A binder for this site must solve two kinds of chemistry at once. The target, a bacterial UPF0033 domain-containing protein, presents a largely helical surface where positively charged lysine and arginine lie beside methionine, valine and tryptophan. Covering nonpolar groups is generally favorable, but taking a charge out of water is costly without a polar partner.

All structures and binding outcomes here are computed predictions, and none comes from an assay.

Target sequence: MNGIKPDKVQESVGQACPMPIVHMAKNMRTMSAGQVLEIKADDEGAHADIRSWCEQTGNEFLGEEDAGEYFRYFVRRKA

Starting antibody Fv: VH: QVQLQESGPGLVEPSGTLSLTCAVSGGSIDKRYLYTWVRQTPGTGLEWIGEIDSGGGTSYNPSLKSRVTISVDKSKNQFSLKLSSVIAADTAAYYCARDDLTKGGSDYWGQGTLVTVSS VL: DIQMTQSPSSLSASVGDRVSITCRASQNFGIPPNWYQQKPGKAPKLLINAAGSLQSGVPSRVSGSGSGTDFTLTISSLQSEDFATYYCQQGTESTVTFGQGTKVEIK

Structure prediction before any mutation:
């Protein structure tokens, strides 16, 4: 994700469903509108679950990036 | 082991400001945790007031948001609650708690302190 | 936005009884609730977290189940130390809400 600088980083490598989503909701709760959360996760379900969560809540899924042994997900806090 | 303890005046005049501090011992205020205030009355049960992260980011119960300020002082290892313009309905037991971001729920709580809004 | 409706608001039971407490969320958030126990004059005690894990010192007779919007706390064989008030709690990216509580009383 070139040019995206996260405001907060969530360490979820080794966390299985539903913990990356629980962790993400908690982080988002204290973040301001427009701030970006980076989520590092290796659970195979995270690809779908993070996108589905964003669709359901209205938070913006910015993209993902393969980092080898895990993926980096970028989500923007809604207004 | 980590311990949380509420402190502050137990009696507040109507229209005044309720002010409480939660001292954290046996562990540090840091980015792994959320620091939370919850209150309780016999009639309403448990009510989440709000929370703060170690960087000062906050979230508040929408019904209280206009009157609530939560703050953190890492150098004193404390976080605090101010509730302005208090009314009789704000009489409650007030608890502070800690939530591990990587786990669910608040597993460490203070003992609670009763705050009464006198008439 | 979240409303958590617990039922019943109270129940009477005897030692050895199986009791169930339900918690309904106003919408599906894909995250199970936490469950707390509280005895008079004490802070709430976390029993089951959103990942479904029993907390340290919680007996195996306590369990949580459910999905979507409907969740249940079950105590399979009630013991004297289980007479207390029980709360479910749901958190979202914007707010945290407790159920109104269920008081479990001795019959």
């Amino acid at each position: 994700m070139n040019g995206i600088k996260p405001d907060k980083v969530q360490e979820s490598v080794g966390q299985a469903c539903p913990m990356p989503i629980v962790h993400m909701a908690k982080n988002m709760r204290t973040m301001s509108a427009g701030q970006v959360l980076e989520i590092k996760a290796d659970d195979e379900g995270a690809h779908a679950d993070i996108r589905s969560w964003c669709e359901q809540t209205g938070n913006e899924f910015l993209g993902e990036e393969d980092a080898g042994e895990y993926f980096r997900y970028f989500v923007r806090r809604k207004a | 082991q980590v311990q949380l303890q509420e402190s502050g005046p137990g009696l507040v005049e109507p229209s005044g400001t309720l002010s409480l501090t939660c001292a954290v011992s046996g562990g540090s205020i840091d980015k792994r945790y959320l620091y939370t205030w919850v209150r309780q009355t016999p009639g309403t049960g448990l009510e989440w007031i709000g929370e703060i992260d170690s960087g000062g980011g906050t979230s508040y119960n929408p019904s209280l948001k206009s009157r609530v300020t939560i703050s953190v002082d890492k150098s004193k290892n404390q976080f605090s609650l101010k509730l302005s313009s208090v009314i009789a309905a704000d009489t409650a037991a007030y608890y502070c708690a800690r939530d591990d971001l990587t786990k669910g729920g608040s597993d460490y709580w203070g003992q609670g302190t009763l705050v009464t809004v006198s008439s | 936005d979240i409303q958590m409706t617990q039922s019943p608001s109270s129940l009477s039971a005897s030692v050895g009884d199986r009791v169930s407490i339900t918690c309904r969320a106003s919408q599906n958030f894909g995250i199970p609730p936490n469950w707390y126990q509280q005895k008079p004059g004490k802070a709430p005690k976390l029993l089951i977290n959103a990942a479904g894990s029993l907390q340290s010192g919680v007996p195996s007779r306590v369990s949580g189940s459910g999905s979507g919007t409907d969740f249940t706390l079950t105590i399979s064989s009630l013991q004297s130390e289980d007479f207390a008030t029980y709360y479910c709690q749901q958190g979202t990216e914007s707010t945290v809400t407790f159920g109104q509580g269920t008081k479990v009383e001795i019959k």

HC and LC mark the binder's heavy and light chains, and residues without either label are the target's. Numbering runs sequentially along each chain. Each round modifies the baseline, the best design so far, and its replacements are kept only if they improve on it.

## Round 1

Q: What does HC S59D, in CDR-H2, do?

A: The variant is predicted to bind far worse. Aspartate rests against R29 as serine does, but forms no salt bridge, so it may bring a poorly compensated charge into the interface.

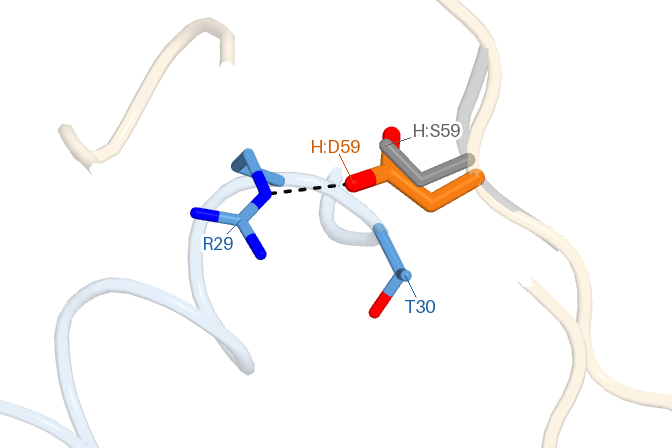
HC S59D near R29 and T30, with the old binder overlaid on the new pose: old side chain gray, new orange, target residues blue. Dashes in these pictures mark polar contacts in a single prediction; only those that persist from model to model count as bonds in the text.

## Round 2

Q: How does HC S59Y fare at the same position?

A: It gives a poorer predicted binder. Tyrosine still meets R29, but LC E93 loses its backbone hydrogen bond to that arginine, suggesting that the ring disturbs the surrounding fit.

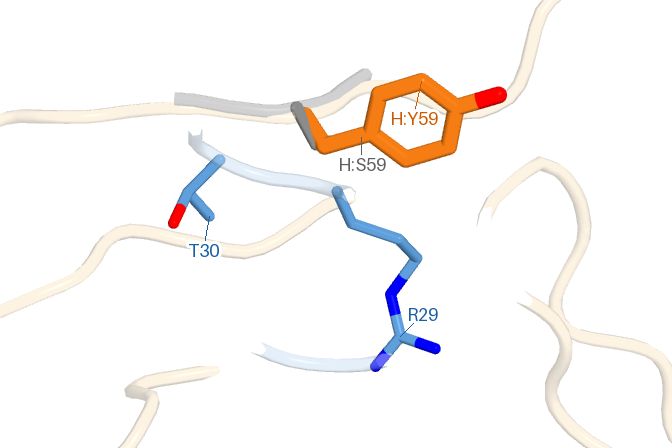
HC S59Y beside R29 and T30.

## Round 3

Q: What follows from HC D53S + HC G104P, in CDR-H2 and CDR-H3?

A: This pair is a far poorer predicted binder. Serine gives up aspartate's salt bridge to K8 and hydrogen bond to T30. Proline presses on M19 and V22, while LC A51 loses its M19 contact. Either replacement could be responsible.

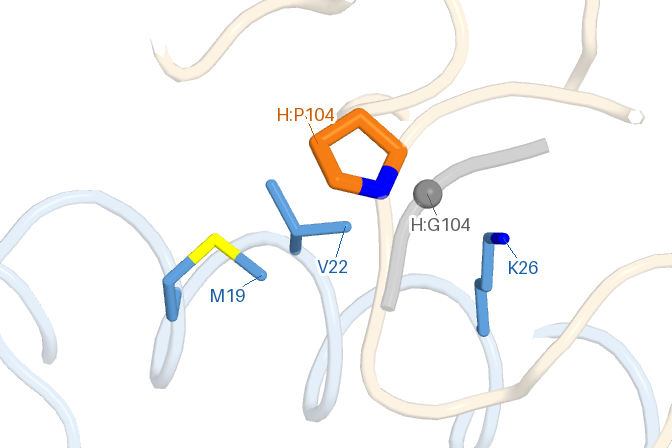
HC G104P with M19, V22 and K26.

## Round 4

Q: What about LC I31L + LC E93Y, in CDR-L1 and CDR-L3?

A: Predicted binding is about the same. Leucine keeps I21 and exchanges V22 for P18. Tyrosine loses glutamate's K78 salt bridge and W53 contact, but lies against Q56 and hydrogen-bonds to its backbone. Gains and losses may cancel.

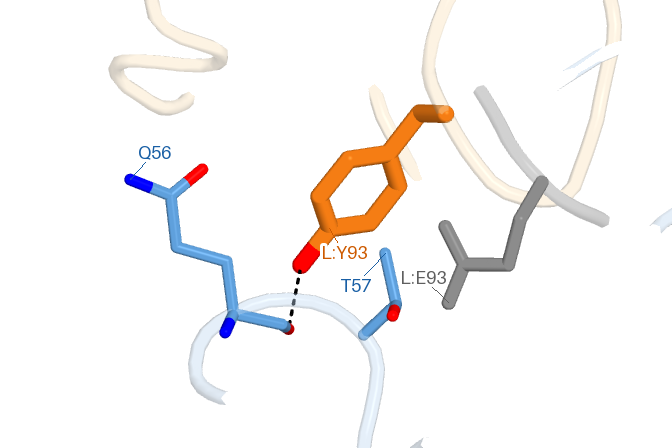
LC E93Y near Q56 and T57, with the old binder overlaid on the new pose.

## Round 5

Q: How does CDR-H2 respond to HC D53S + HC G57P?

A: The design is predicted to bind worse. Proline settles against T30, which glycine only grazes, but HC E51 loses its T30 contact. Serine again forfeits the polar bonds to K8 and T30, a plausible cost shared with round 3.

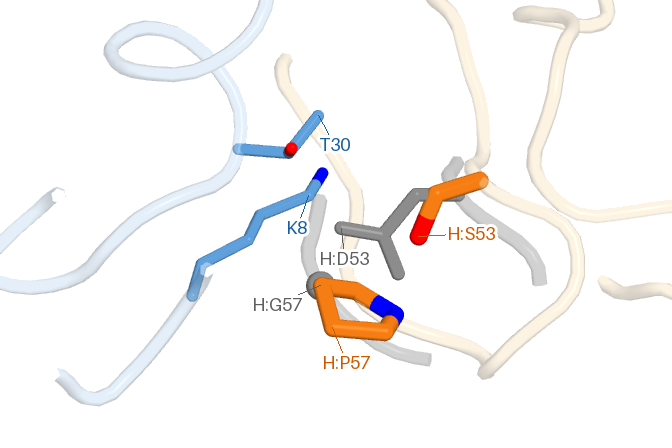
HC D53S + HC G57P with K8 and T30.

## Round 6

Q: Does HC Y35W, in CDR-H1, matter?

A: Predicted binding hardly changes. Neither ring makes lasting contact with the target, which probably explains this, although HC T102 gains a backbone hydrogen bond to Q15.

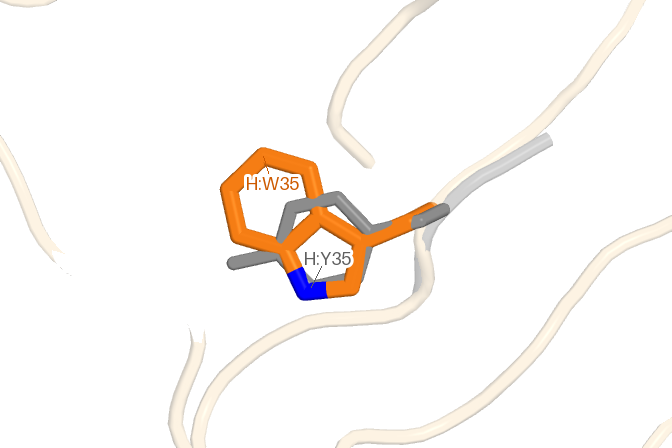
HC Y35W, with no target residue near enough to draw.

## Round 7

Q: What comes of HC G57E + HC S59N, both in CDR-H2?

A: The result is a far poorer predicted binder. Glutamate skims T30 as glycine does, asparagine keeps serine's R29 contact, and HC E51 loses its packing against T30. These modest shifts do not explain so large a drop.

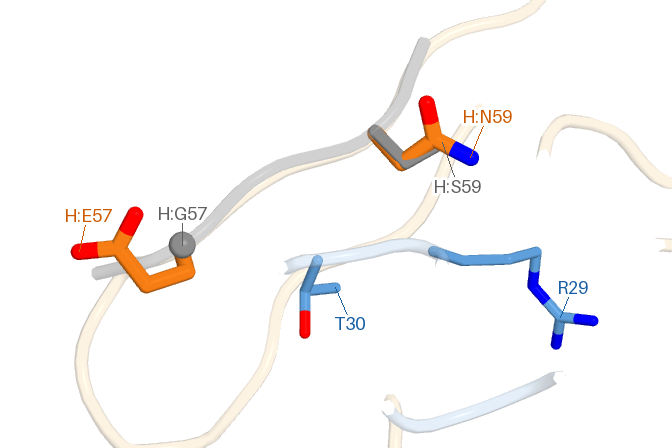
HC G57E + HC S59N beside R29 and T30.

## Round 8

Q: What happens with the glycine replacements HC G57F + HC G104A?

A: This variant is predicted to bind worse. Phenylalanine leans on T30, but HC D53 loses its hydrogen bond there, and alanine only brushes M19, V22 and K26. The new packing may not repay the lost bond.

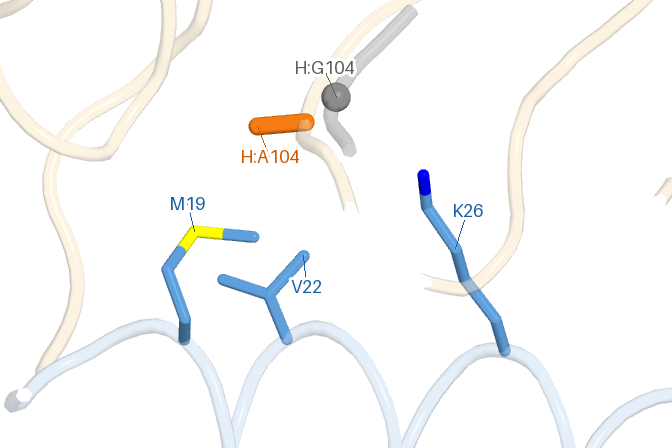
HC G104A near M19, V22 and K26.

## Round 9

Q: How does CDR-H3 take HC G105P?

A: It is predicted to bind about as well. Both residues touch K26 only lightly. HC K103 loses its backbone hydrogen bond to K26, perhaps offset by new contacts from HC L101 to N27 and HC T102 to Q15.

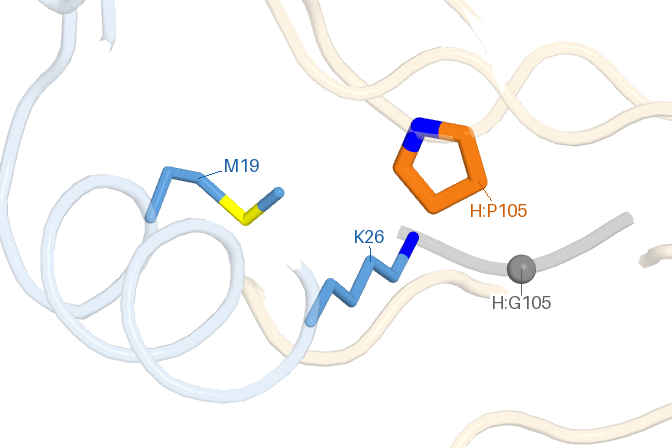
HC G105P near M19 and K26, with the old binder overlaid on the new pose.

## Round 10

Q: What is the effect of HC E51R + HC G57L, in CDR-H2?

A: The design is predicted to bind far worse. It cannot be placed reliably on the target, so its contacts are unknown. The original glutamate forms a salt bridge with R29, which arginine would probably repel, although leucine may also contribute.

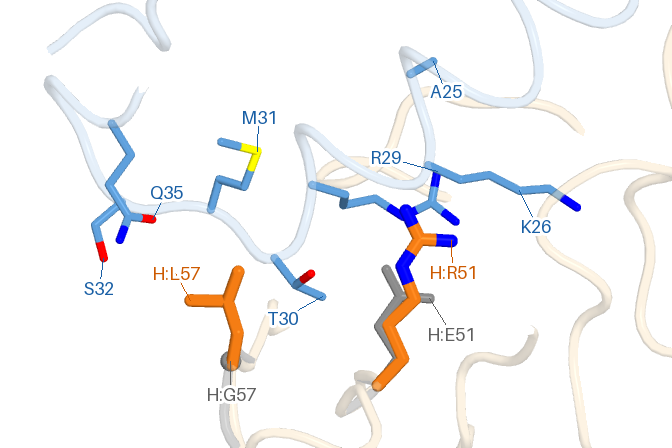
HC E51R + HC G57L overlaid on the earlier design's pose, near K26, R29 and T30.

## Round 11

Q: Where does HC G104Y + LC T92A, in the two CDR3 loops, lead?

A: It yields a poorer predicted binder. Tyrosine covers M19 and V22 and hydrogen-bonds to the M19 backbone. However, the backbone bond at LC position 92 moves from R29 to W53, and LC E93 loses its R29 backbone bond and W53 packing. This rearrangement may outweigh the gains.

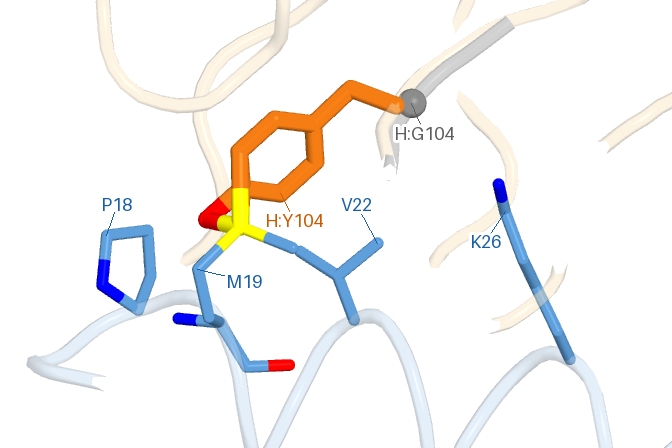
HC G104Y with P18, M19, V22 and K26.

## Round 12

Q: What does a charge in CDR-H1, HC L34D, bring?

A: Predicted binding stays about level. Leucine lies along K26, whereas the shorter aspartate scarcely reaches it and makes no salt bridge. New contacts elsewhere, including HC W48 against R29, may compensate.

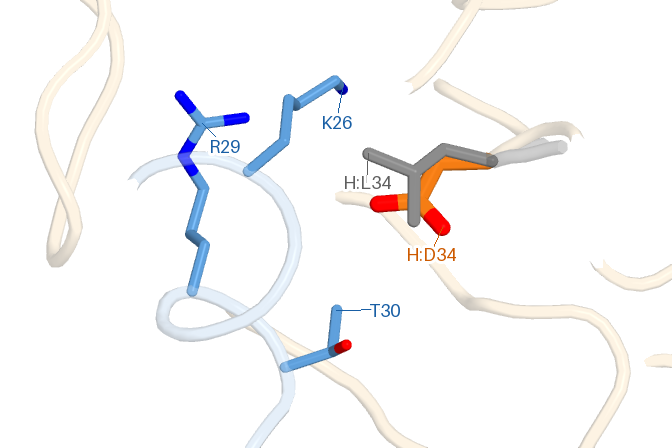
HC L34D near K26, R29 and T30.

## Round 13

Q: And the neutral, polar HC L34Q?

A: This is a comparable predicted binder. Glutamine preserves the K26 packing and hydrogen-bonds to T30 and the K26 backbone, while HC K103 loses its bond to K26. The position appears to tolerate varied chemistry.

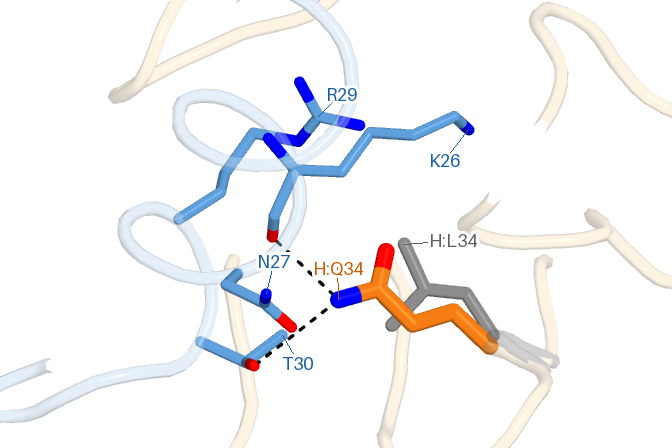
HC L34Q with K26, N27, R29 and T30.

## Round 14

Q: How does LC G30I + LC S94L, in CDR-L1 and CDR-L3, fare?

A: It is a better predicted binder and becomes the baseline. Isoleucine reaches D49 and W53, where glycine has no stable contact, and leucine rests on R77, which serine only grazes. Added nonpolar packing seems to outweigh losses that include the salt bridge from HC D53 to K8. Neither replacement can be credited alone.

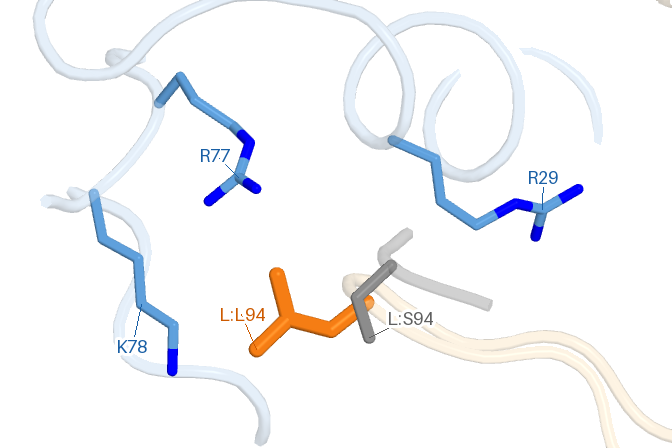
LC S94L with R29, R77 and K78.

## Round 15

Q: What does HC T58V + HC L101I, in CDR-H2 and CDR-H3, do to this baseline?

A: Predicted binding is essentially unchanged. Valine, like threonine, barely meets R29 and T30. Isoleucine keeps leucine's K26 contact and adds H23 and N27, with no evident net benefit.

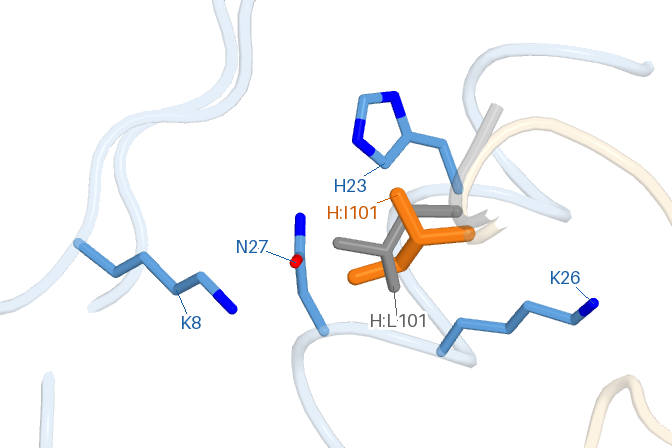
HC L101I near K8, H23, K26 and N27.

## Round 16

Q: What follows from LC G91E, in CDR-L3?

A: The variant is predicted to bind better and is the new baseline. Glycine only brushes R29, while glutamate forms a salt bridge with K26. Its long acidic side chain probably helps satisfy the charge of a lysine that the binder already covers. LC Q27 also gains a hydrogen bond to Q56.

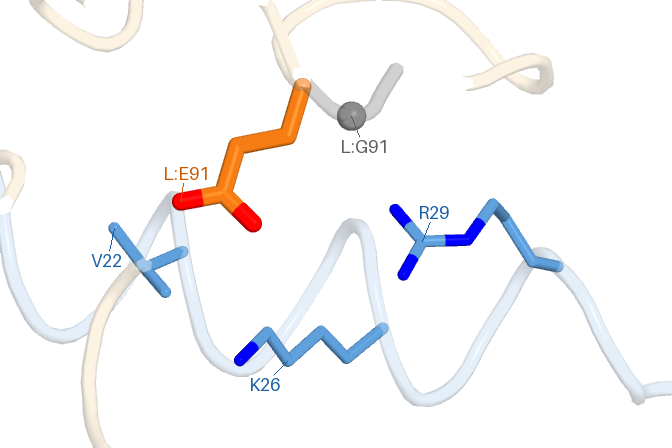
LC G91E with V22, K26 and R29.

## Round 17

Q: What about LC P32L + LC V96T, in CDR-L1 and CDR-L3?

A: Together they make a poorer predicted binder. Proline's packing against P18 and valine's against R29 both fade, and HC D100 loses its backbone bond to K26. The looser fit may cost more than LC E91 gains from a new R29 salt bridge.

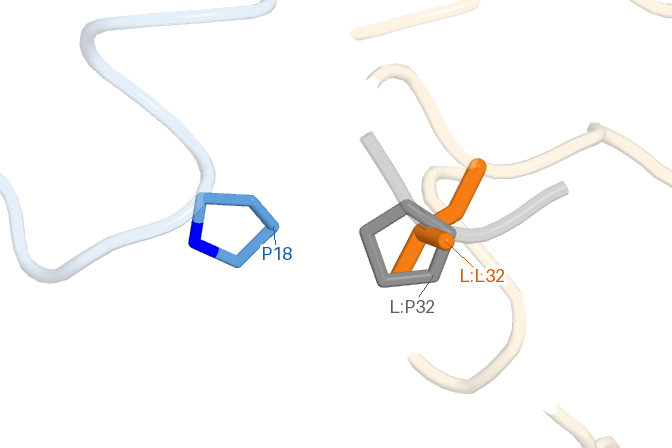
LC P32L beside P18.

## Round 18

Q: What is the effect of HC T102I, in CDR-H3?

A: The design is predicted to bind much as before. Isoleucine extends threonine's H23 contact to Q15 and M19, but HC K103 and HC G105 lose backbone hydrogen bonds to K26, possibly an even trade.

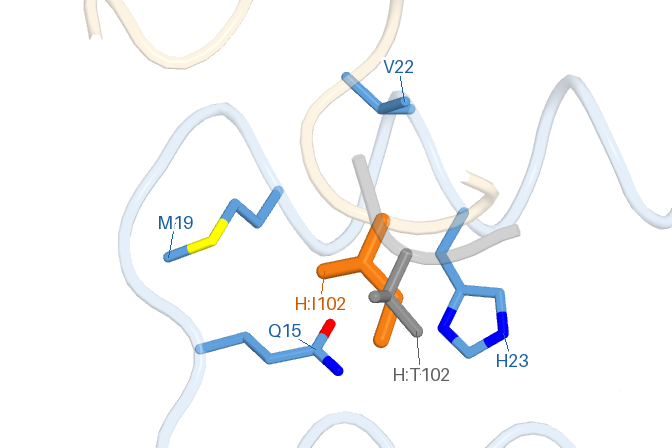
HC T102I with Q15, M19, V22 and H23.

## What this target wants

The best design carries LC G30I + LC G91E + LC S94L. It is a far better predicted binder than the start, and its interface is modelled with confidence.

Final sequence: VH: QVQLQESGPGLVEPSGTLSLTCAVSGGSIDKRYLYTWVRQTPGTGLEWIGEIDSGGGTSYNPSLKSRVTISVDKSKNQFSLKLSSVIAADTAAYYCARDDLTKGGSDYWGQGTLVTVSS VL: DIQMTQSPSSLSASVGDRVSITCRASQNFIIPPNWYQQKPGKAPKLLINAAGSLQSGVPSRVSGSGSGTDFTLTISSLQSEDFATYYCQQETELTVTFGQGTKVEIK

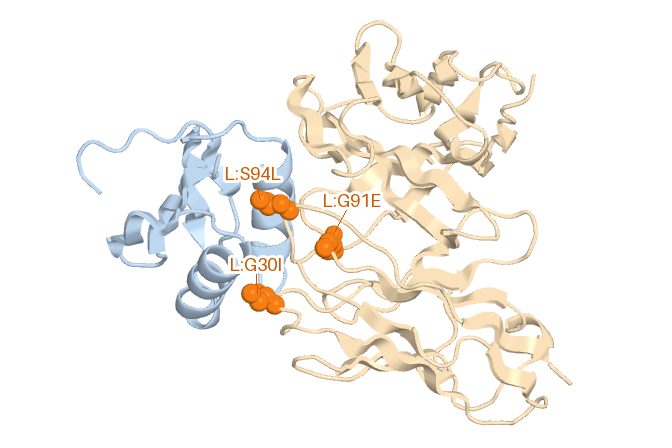
The final complex, with the target pale blue, the binder pale orange and side chains that differ from the start as orange spheres.

The predictions favor acidic side chains placed where they can pair with the target's central charges: HC D99 and LC E91 for K26, and HC E51 for R29. The CDR-H3 backbone adds hydrogen bonds to K26, while HC S59 and LC V96 lie against R29. An acid that is merely nearby, at HC position 34 or 59, brings no benefit.

They also favor nonpolar light-chain packing. In the final model, LC I30 meets S52, W53 and Q56, and LC L94 meets M28, R29, W53 and K78, while LC I31 and LC P32 cover I21, V22 and P18.

The predictions argue for keeping the small serine at HC position 59. With less certainty, because the replacements come in pairs, they argue against reversing the charge of HC E51, removing the HC D53 acid, adding side chains at HC G57 or HC G104, and loosening the fit of LC P32 and LC V96.